User: The surface this 82-residue minibinder covers is a largely helical patch of bacterial 2-C-methyl-D-erythritol 2,4-cyclodiphosphate synthase, rich in glutamates and bordered by strand and loop residues.

Target sequence: MVKTGIGYDVHPLAEGVTLIIGGVKIDSPRGSVGHSDGDVLFHAVVDALLGAANLGDIGQHFPSSDERWQGKESIHFLEHAAELIRKEGFEIDHIDSTVILEEPKLADIIPEMTYKISYTLQIEESAVSIKATTTDKMGFIGRGEGVGAVAVATISK

Starting binder: NNAGMTEEEVDAEIEEIREAAKRMLRIARGQGPSEDWEQLIRNLENLLRRAETSRNVRALRRGLRAQERLLERLLAEKAAQQ

Folding the sequences together gives this model.
Amino acid sequence: MVKTGIGYDVHPLAEGVTLIIGGVKIDSPRGSVGHSDGDVLFHAVVDALLGAANLGDIGQHFPSSDERWQGKESIHFLEHAAELIRKEGFEIDHIDSTVILEEPKLADIIPEMTYKISYTLQIEESAVSIKATTTDKMGFIGRGEGVGAVAVATISK
Amino acid sequence: NNAGMTEEEVDAEIEEIREAAKRMLRIARGQGPSEDWEQLIRNLENLLRRAETSRNVRALRRGLRAQERLLERLLAEKAAQQ
Repeated sequence: MVKTGIGYDVHPLAEGVTLIIGGVKIDSPRGSVGHSDGDVLFHAVVDALLGAANLGDIGQHFPSSDERWQGKESIHFLEHAAELIRKEGFEIDHIDSTVILEEPKLADIIPEMTYKISYTLQIEESAVSIKATTTDKMGFIGRGEGVGAVAVATISK
Repeated sequence: NNAGMTEEEVDAEIEEIREAAKRMLRIARGQGPSEDWEQLIRNLENLLRRAETSRNVRALRRGLRAQERLLERLLAEKAAQQ
């Protein structure tokens, strides 16, 4: 039995905030604002996994009011989501994703993001696909006001 | 999955995976504190917990291989700093 899930996340960008995407700190004058480290890609992947298993969403499992998750980096959410998926009897087959960000260019960083997702989810690097694109200067992402990510997860049992 | 394996073959494969994970865990715990070594430790502890109840040899092997690559990378980085 194969199931798919989709995740979507956006964060505002602000000057002087650290930009972390896919677990990688990125040199940028602006970074993503959020309750955690603002890692838009990890958040989208978590939602895709939870959605695939029909377990709800990231906010239901990792509320800011829960002391287990206070102060935790988003990689911990990814670890826990993987545990939940496997406790349901599923295995994680594939992650596909797109980061939507006007600047900076992410192409040289994608291999490190892929690596971090793969060892955290305990799947092969070839099972993790990450793409990046802009909005060609259109909208809030194109104006440098935000960053987005979309992810699709395939799980099976 | 375990297509074409006997129960005894599955048992042996899982024990081999557990032993390999334990060897890597001893190496990682022998390193000084760092986020990267702590990450490997968490991953290996998770893999060992999965191996207690999962009989999916292919999935456990994929998990083990991912941690082997992480260990190799961390050891190479350590050697480059010396």

How do they meet?

Expert: The complexes are computer models, so every structure and binding outcome here is predicted rather than measured. The binder's helix 2 runs past target Glu79, Glu83, Arg86 and Gln122. Its helix 3 covers target Tyr115 and Tyr119, with arginines reaching the surrounding glutamates.

User: Binder Asn43, in helix 2, has a backbone hydrogen bond with target Gln122. What is the predicted binding consequence of Asn43 to Val?

Expert: None. Valine only grazes target Glu79, Tyr119 and Gln122, while binder Gln39 gains contacts with target Ile75, Tyr119 and Thr120, which may compensate. The starting sequence remains the working design.

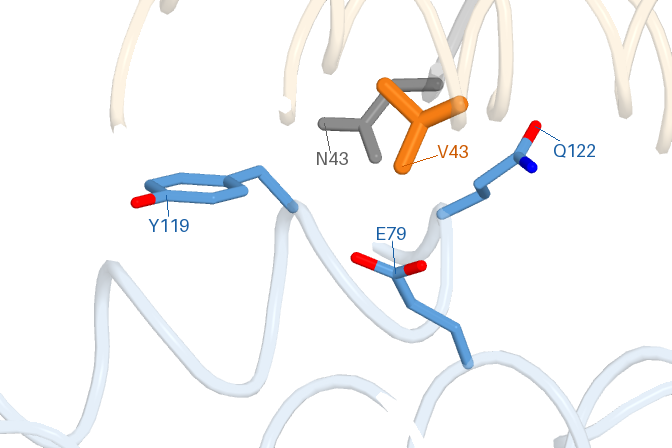
Binder Asn43 to Val, with the old side chain gray, the new one orange, and target Glu79, Tyr119 and Gln122 blue. In every panel, a dashed line is a polar contact in that particular model; the description keeps to bonds found in a majority of the models.

User: Binder Asn46, also in helix 2, hydrogen bonds to target Glu83 and Gln122. What does Asn46 to Arg do to affinity?

Expert: It raises predicted affinity. Arginine lies against target Glu79 and hydrogen bonds to the backbone of target Thr120. Its reach and positive charge probably suit this acidic area, despite target Arg86 nearby. The working design now carries Arg46.

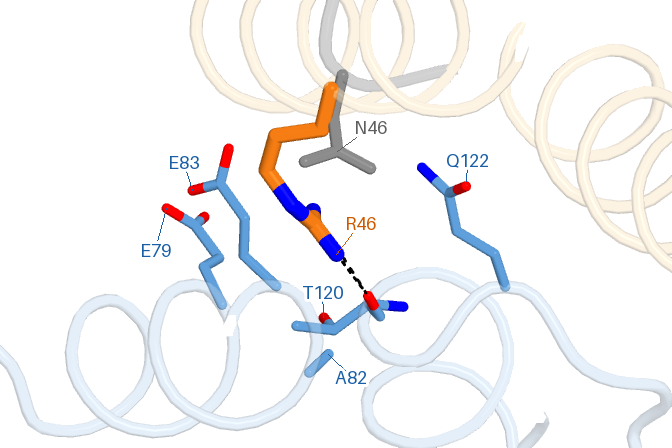
Binder Asn46 to Arg, with target Glu79, Ala82, Glu83, Thr120 and Gln122.

User: In helix 3, binder Leu70 rests against target Tyr115 and Tyr119. Give a verdict on Leu70 to Val: tighter, looser or the same?

Expert: Much looser, by prediction. This design has no reliable placement on the target, so its contacts are unknown. Valine may be too short to reach the tyrosine rings, and it favors helices less than leucine does.

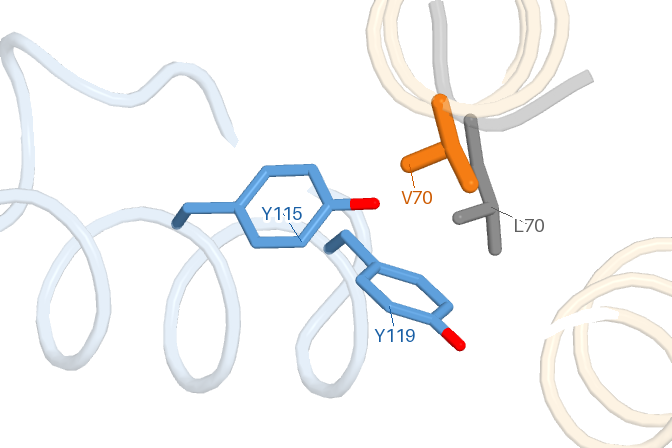
Binder Leu70 to Val, beside target Tyr115 and Tyr119.

User: Binder Arg73, further along helix 3, forms a salt bridge with target Glu112 and leans on target Tyr115. Does Arg73 to Pro lose affinity?

Expert: Yes, a large loss is predicted, and the binding arrangement becomes uncertain. Proline cannot make the salt bridge and lacks the backbone amide hydrogen a helix uses, so both contact and shape could suffer.

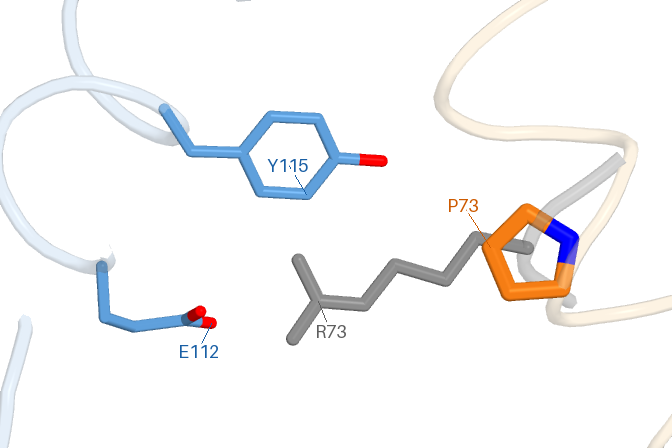
Binder Arg73 to Pro, laid onto the earlier design's pose, with target Glu112 and Tyr115.

User: Binder Gln39, in helix 2, hydrogen bonds to target Glu79 and touches target Tyr119. Where does Gln39 to His stand relative to the working design?

Expert: Behind it in predicted binding. Histidine contacts target Ile75 and Tyr119 and hydrogen bonds to target Glu79 and Thr120. Binder Arg46 exchanges its bond to the target Thr120 backbone for a salt bridge with target Glu79. These contacts do not clearly explain the decline.

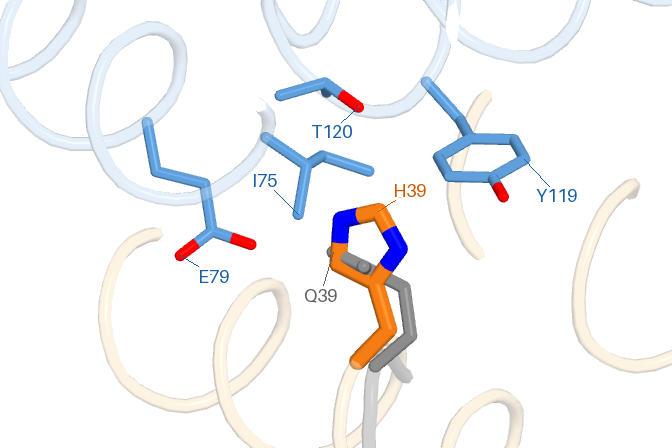
Binder Gln39 to His, among target Ile75, Glu79, Tyr119 and Thr120.

User: Binder Gly63, in helix 3, just brushes target Gln122. Summarise the binding consequence of Gly63 to Phe.

Expert: Greatly reduced binding is predicted, with no dependable model of the complex. Glycine probably lets the helix approach the target closely, leaving too little room for a phenyl ring.

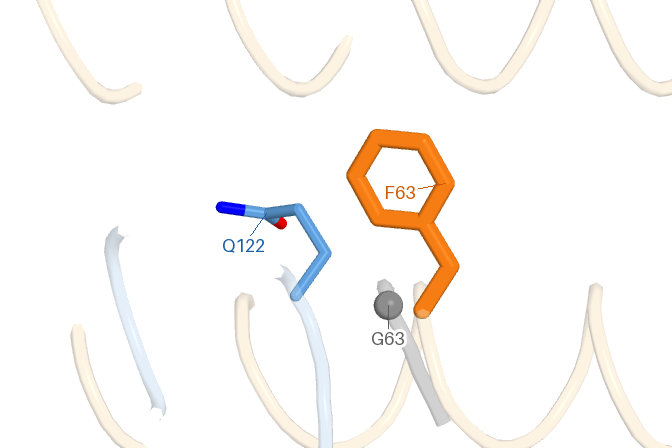
Binder Gly63 to Phe, near target Gln122.

User: Binder Ala59, in helix 3, sits against target Glu91. Briefly, what is the consequence of Ala59 to Tyr?

Expert: A steep decline in predicted binding. Tyrosine keeps that contact and adds hydrogen bonds to target Asp93 and Ser156. Binder Arg46 lets go of the target Thr120 backbone and pairs with target Glu83. The bulky ring may shift how the binder sits, outweighing the added bonds.

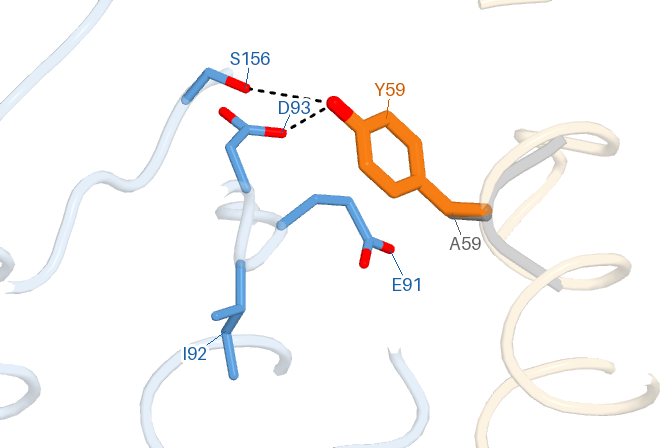
Binder Ala59 to Tyr, with target Glu91, Ile92, Asp93 and Ser156.

User: Binder Arg42, in helix 2, lies against target His76 and Glu79, forming a salt bridge with the latter. What does Arg42 to Met do to affinity?

Expert: It sharply reduces expected affinity, and the binder's position becomes doubtful. Methionine is long and flexible, but it lacks the guanidinium group that probably anchors arginine here.

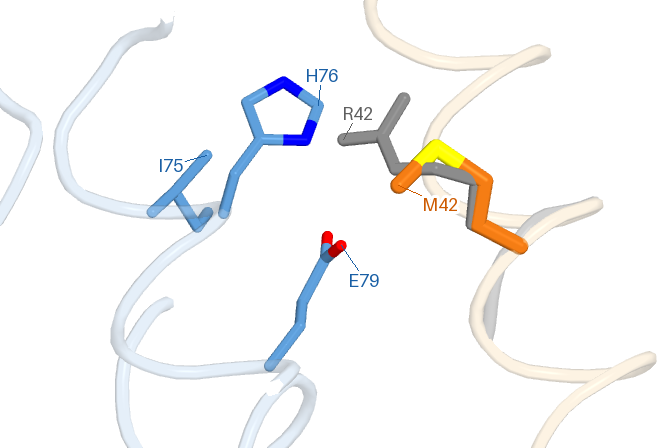
Binder Arg42 to Met, overlaid on the earlier design's pose, with target Ile75, His76 and Glu79.

User: Binder Ser34 is in a loop and makes no lasting contact with the target. Is Ser34 to Gly tighter, looser or the same?

Expert: Looser, in the prediction. Glycine makes no consistent contact either, so the interface offers no explanation. Added loop flexibility is one possibility.

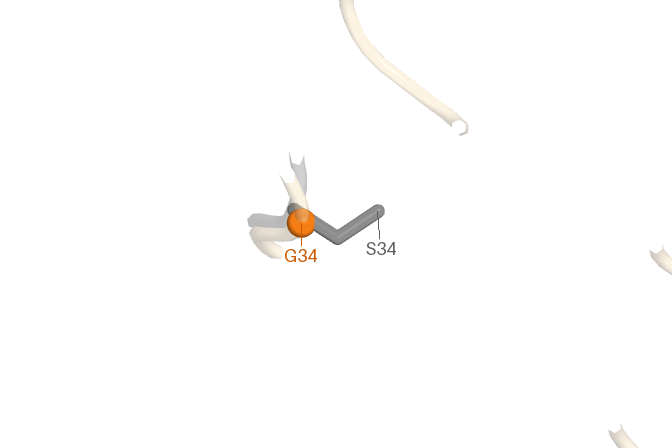
Binder Ser34 to Gly, with no target residue close enough to draw.

User: Back at binder Arg42, which touches target His76 and pairs with target Glu79, does Arg42 to Lys lose affinity?

Expert: Yes, predicted affinity falls a long way, and no trustworthy arrangement emerges. Lysine keeps the charge yet suffers as methionine does, which suggests that this site needs arginine's reach and its flat, hydrogen-bonding tip.

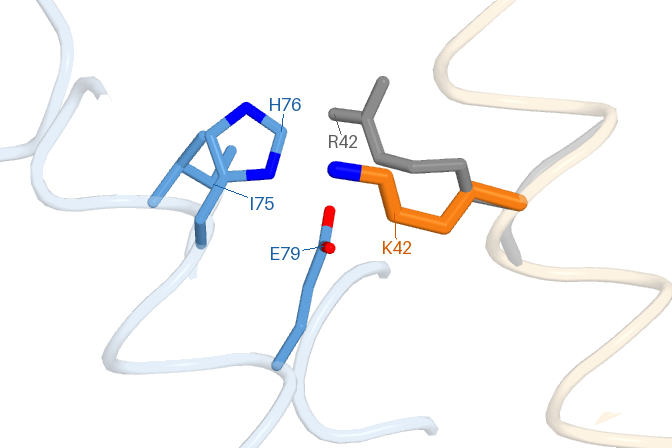
Binder Arg42 to Lys, placed on the earlier design's pose, with target Ile75, His76 and Glu79.

User: Binder Arg50, in helix 2, lies against the like-charged target Arg86, forms a salt bridge with target Glu91 and hydrogen bonds to target Gln122. Where does Arg50 to Glu stand?

Expert: Far behind the working design in computed binding. Glutamate keeps only the contact with target Arg86. Other pairings shift, with binder Arg62 moving its salt bridge from target Glu124 to Glu91. A negative charge may be unwelcome among the target's glutamates, even beside an arginine.

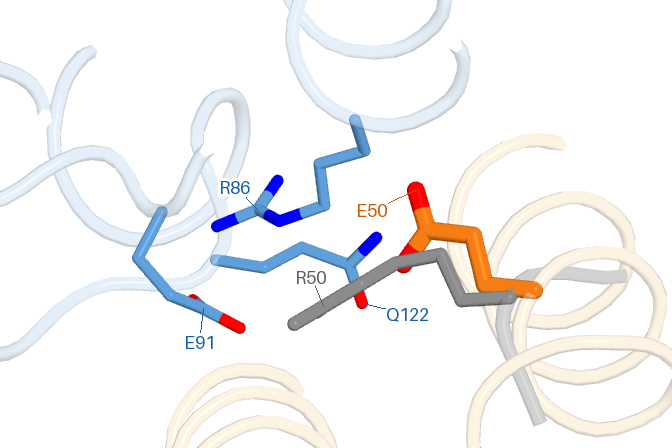
Binder Arg50 to Glu, with target Arg86, Glu91 and Gln122.

User: Binder Gln39 bonds to target Glu79 and touches target Tyr119. Summarise the consequence of Gln39 to Ile.

Expert: Predicted binding is essentially unaltered. Isoleucine nestles against target Ile75 and Tyr119, and binder Arg46 gains salt bridges with target Glu79 and Glu83. These may offset the losses, which include binder Leu70's contact with target Tyr115 and binder Arg62's bridge to target Glu124. The working design keeps Gln39.

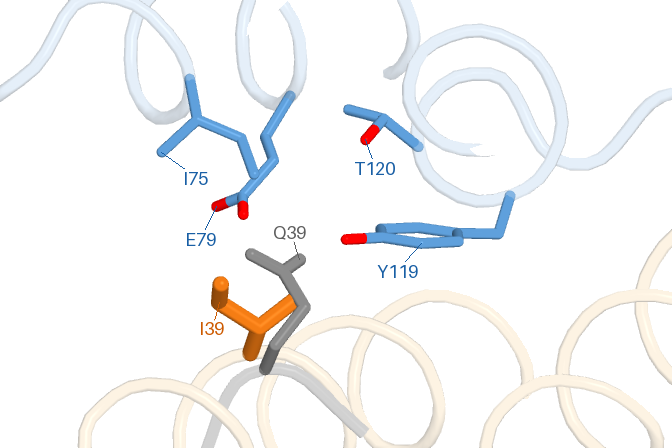
Binder Gln39 to Ile, among target Ile75, Glu79, Tyr119 and Thr120.

User: Binder Arg50 still contacts target Arg86, Glu91 and Gln122. In brief, what follows from Arg50 to Asp?

Expert: A large decline in modelled binding. Aspartate retains only the contact with target Arg86. Binder Ala66 leaves target Tyr119, and binder Arg62 loses its bridge to target Glu124. Both acidic substitutions fare badly, again pointing to negative charge as the likely problem.

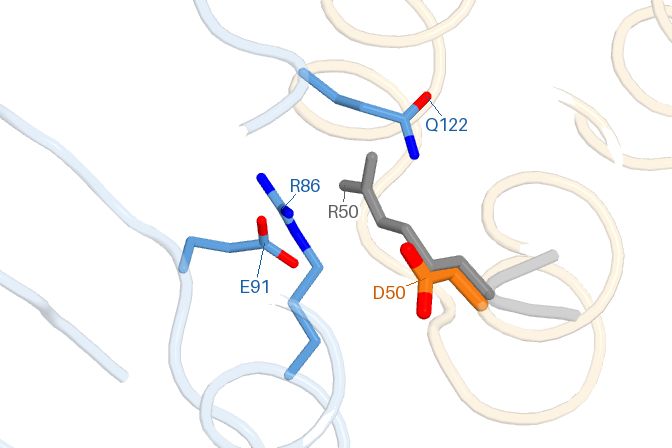
Binder Arg50 to Asp, beside target Arg86, Glu91 and Gln122.

User: Binder Arg49, in helix 2, forms a salt bridge with target Glu83. What does Arg49 to Lys do to affinity?

Expert: It reduces predicted affinity. Lysine preserves the bridge, so that contact does not explain the drop. Binder Arg46 loses its bond to the target Thr120 backbone, but that also happens with Gln39 to Ile at no net cost.

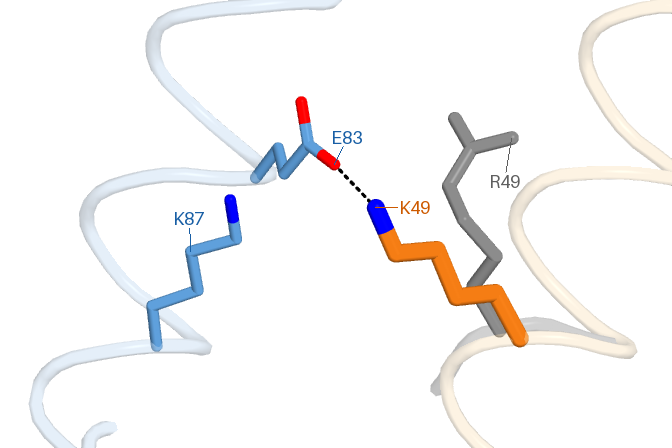
Binder Arg49 to Lys, with target Glu83 and Lys87.

User: Binder Ala59 rests on target Glu91. What is the verdict on Ala59 to His: tighter, looser or the same?

Expert: Looser, as computed. Histidine still touches target Glu91 and gains no new partner. Since the larger tyrosine costs more, a small side chain seems to fit this position best.

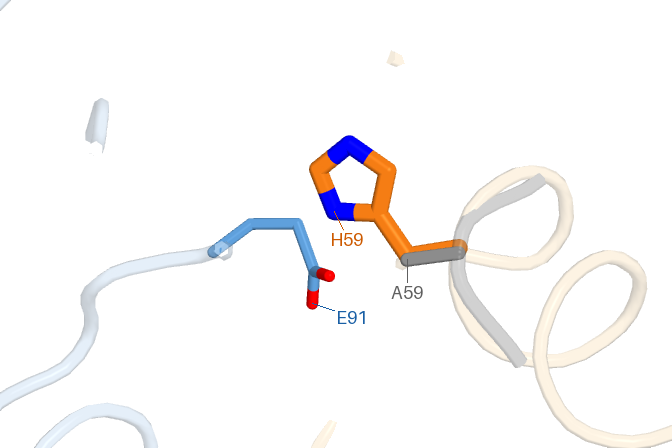
Binder Ala59 to His, next to target Glu91.

User: Binder Arg50 lies against target Arg86 and bonds to target Glu91 and Gln122. Does Arg50 to Trp lose affinity?

Expert: No, it is predicted to gain affinity. Tryptophan gives up both polar bonds and rests against target Arg86. Binder Asn43 gains a hydrogen bond to the target Tyr119 backbone, and binder Gln67 gains one to target Gln122. The neutral ring probably relieves repulsion between the arginines and may offer a cation–pi interaction. Trp50 joins Arg46 in the working design.

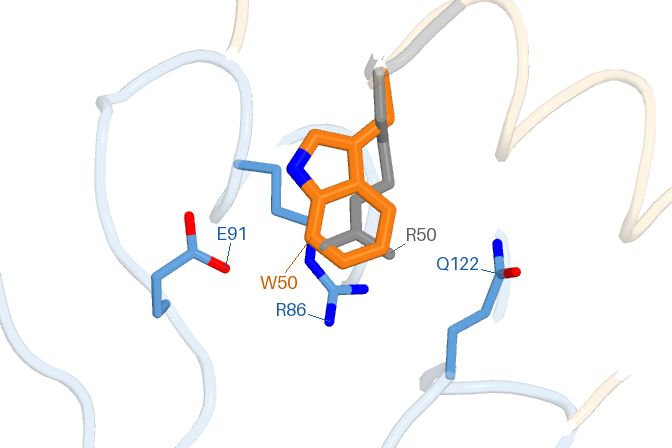
Binder Arg50 to Trp, with target Arg86, Glu91 and Gln122.

User: Binder Gln67, in helix 3, now hydrogen bonds to target Gln122 and the backbone of target Tyr119. Where does Gln67 to Val stand?

Expert: Behind the working design in predicted binding. Valine only skims target Gln122, and its side chain can make neither bond. Binder Gln39 and Asn43 also lose hydrogen bonds, to target Glu79 and the Tyr119 backbone respectively, so glutamine may support a wider polar network.

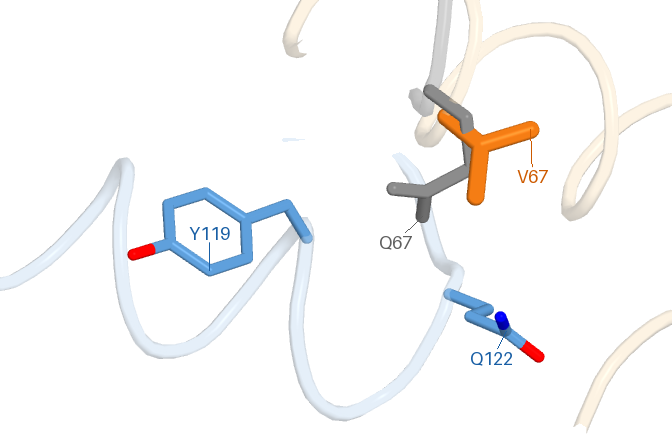
Binder Gln67 to Val, with target Tyr119 and Gln122.

User: Which design is best overall?

Expert: The one carrying Asn46 to Arg and Arg50 to Trp. Its predicted binding is far better than the starting design's, and its interface is modelled with confidence.

Final binder: NNAGMTEEEVDAEIEEIREAAKRMLRIARGQGPSEDWEQLIRNLERLLRWAETSRNVRALRRGLRAQERLLERLLAEKAAQQ

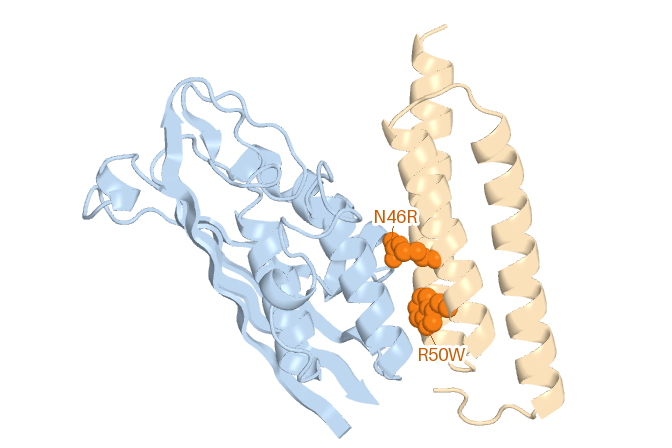
The whole final complex, with the target pale blue, the binder pale orange, and the substituted binder side chains Arg46 and Trp50 as orange spheres.

User: What does this target want from a binder?

Expert: Along binder helix 2, the predictions favor arginines at positions 42, 46 and 49, facing the acidic patch around target Glu79 and Glu83. Lysine is an inadequate stand-in at 42 and 49. At binder position 50, opposite target Arg86, they favor tryptophan over arginine and strongly disfavor acidic side chains.

Along binder helix 3, they favor Leu70 against target Tyr115 and Tyr119, Gln67 bonding to target Gln122 and the Tyr119 backbone, and Arg73 beside target Glu112, although proline is the only comparison there.

The predictions also favor keeping binder positions 59 and 63 small, and avoiding proline at 73, glycine at loop position 34 and histidine at 39. Isoleucine at 39 and valine at 43 are each tolerated without clear gain. Overall, side chains of suitable size, shape and charge appear to matter more to this surface than extra hydrogen bonds alone.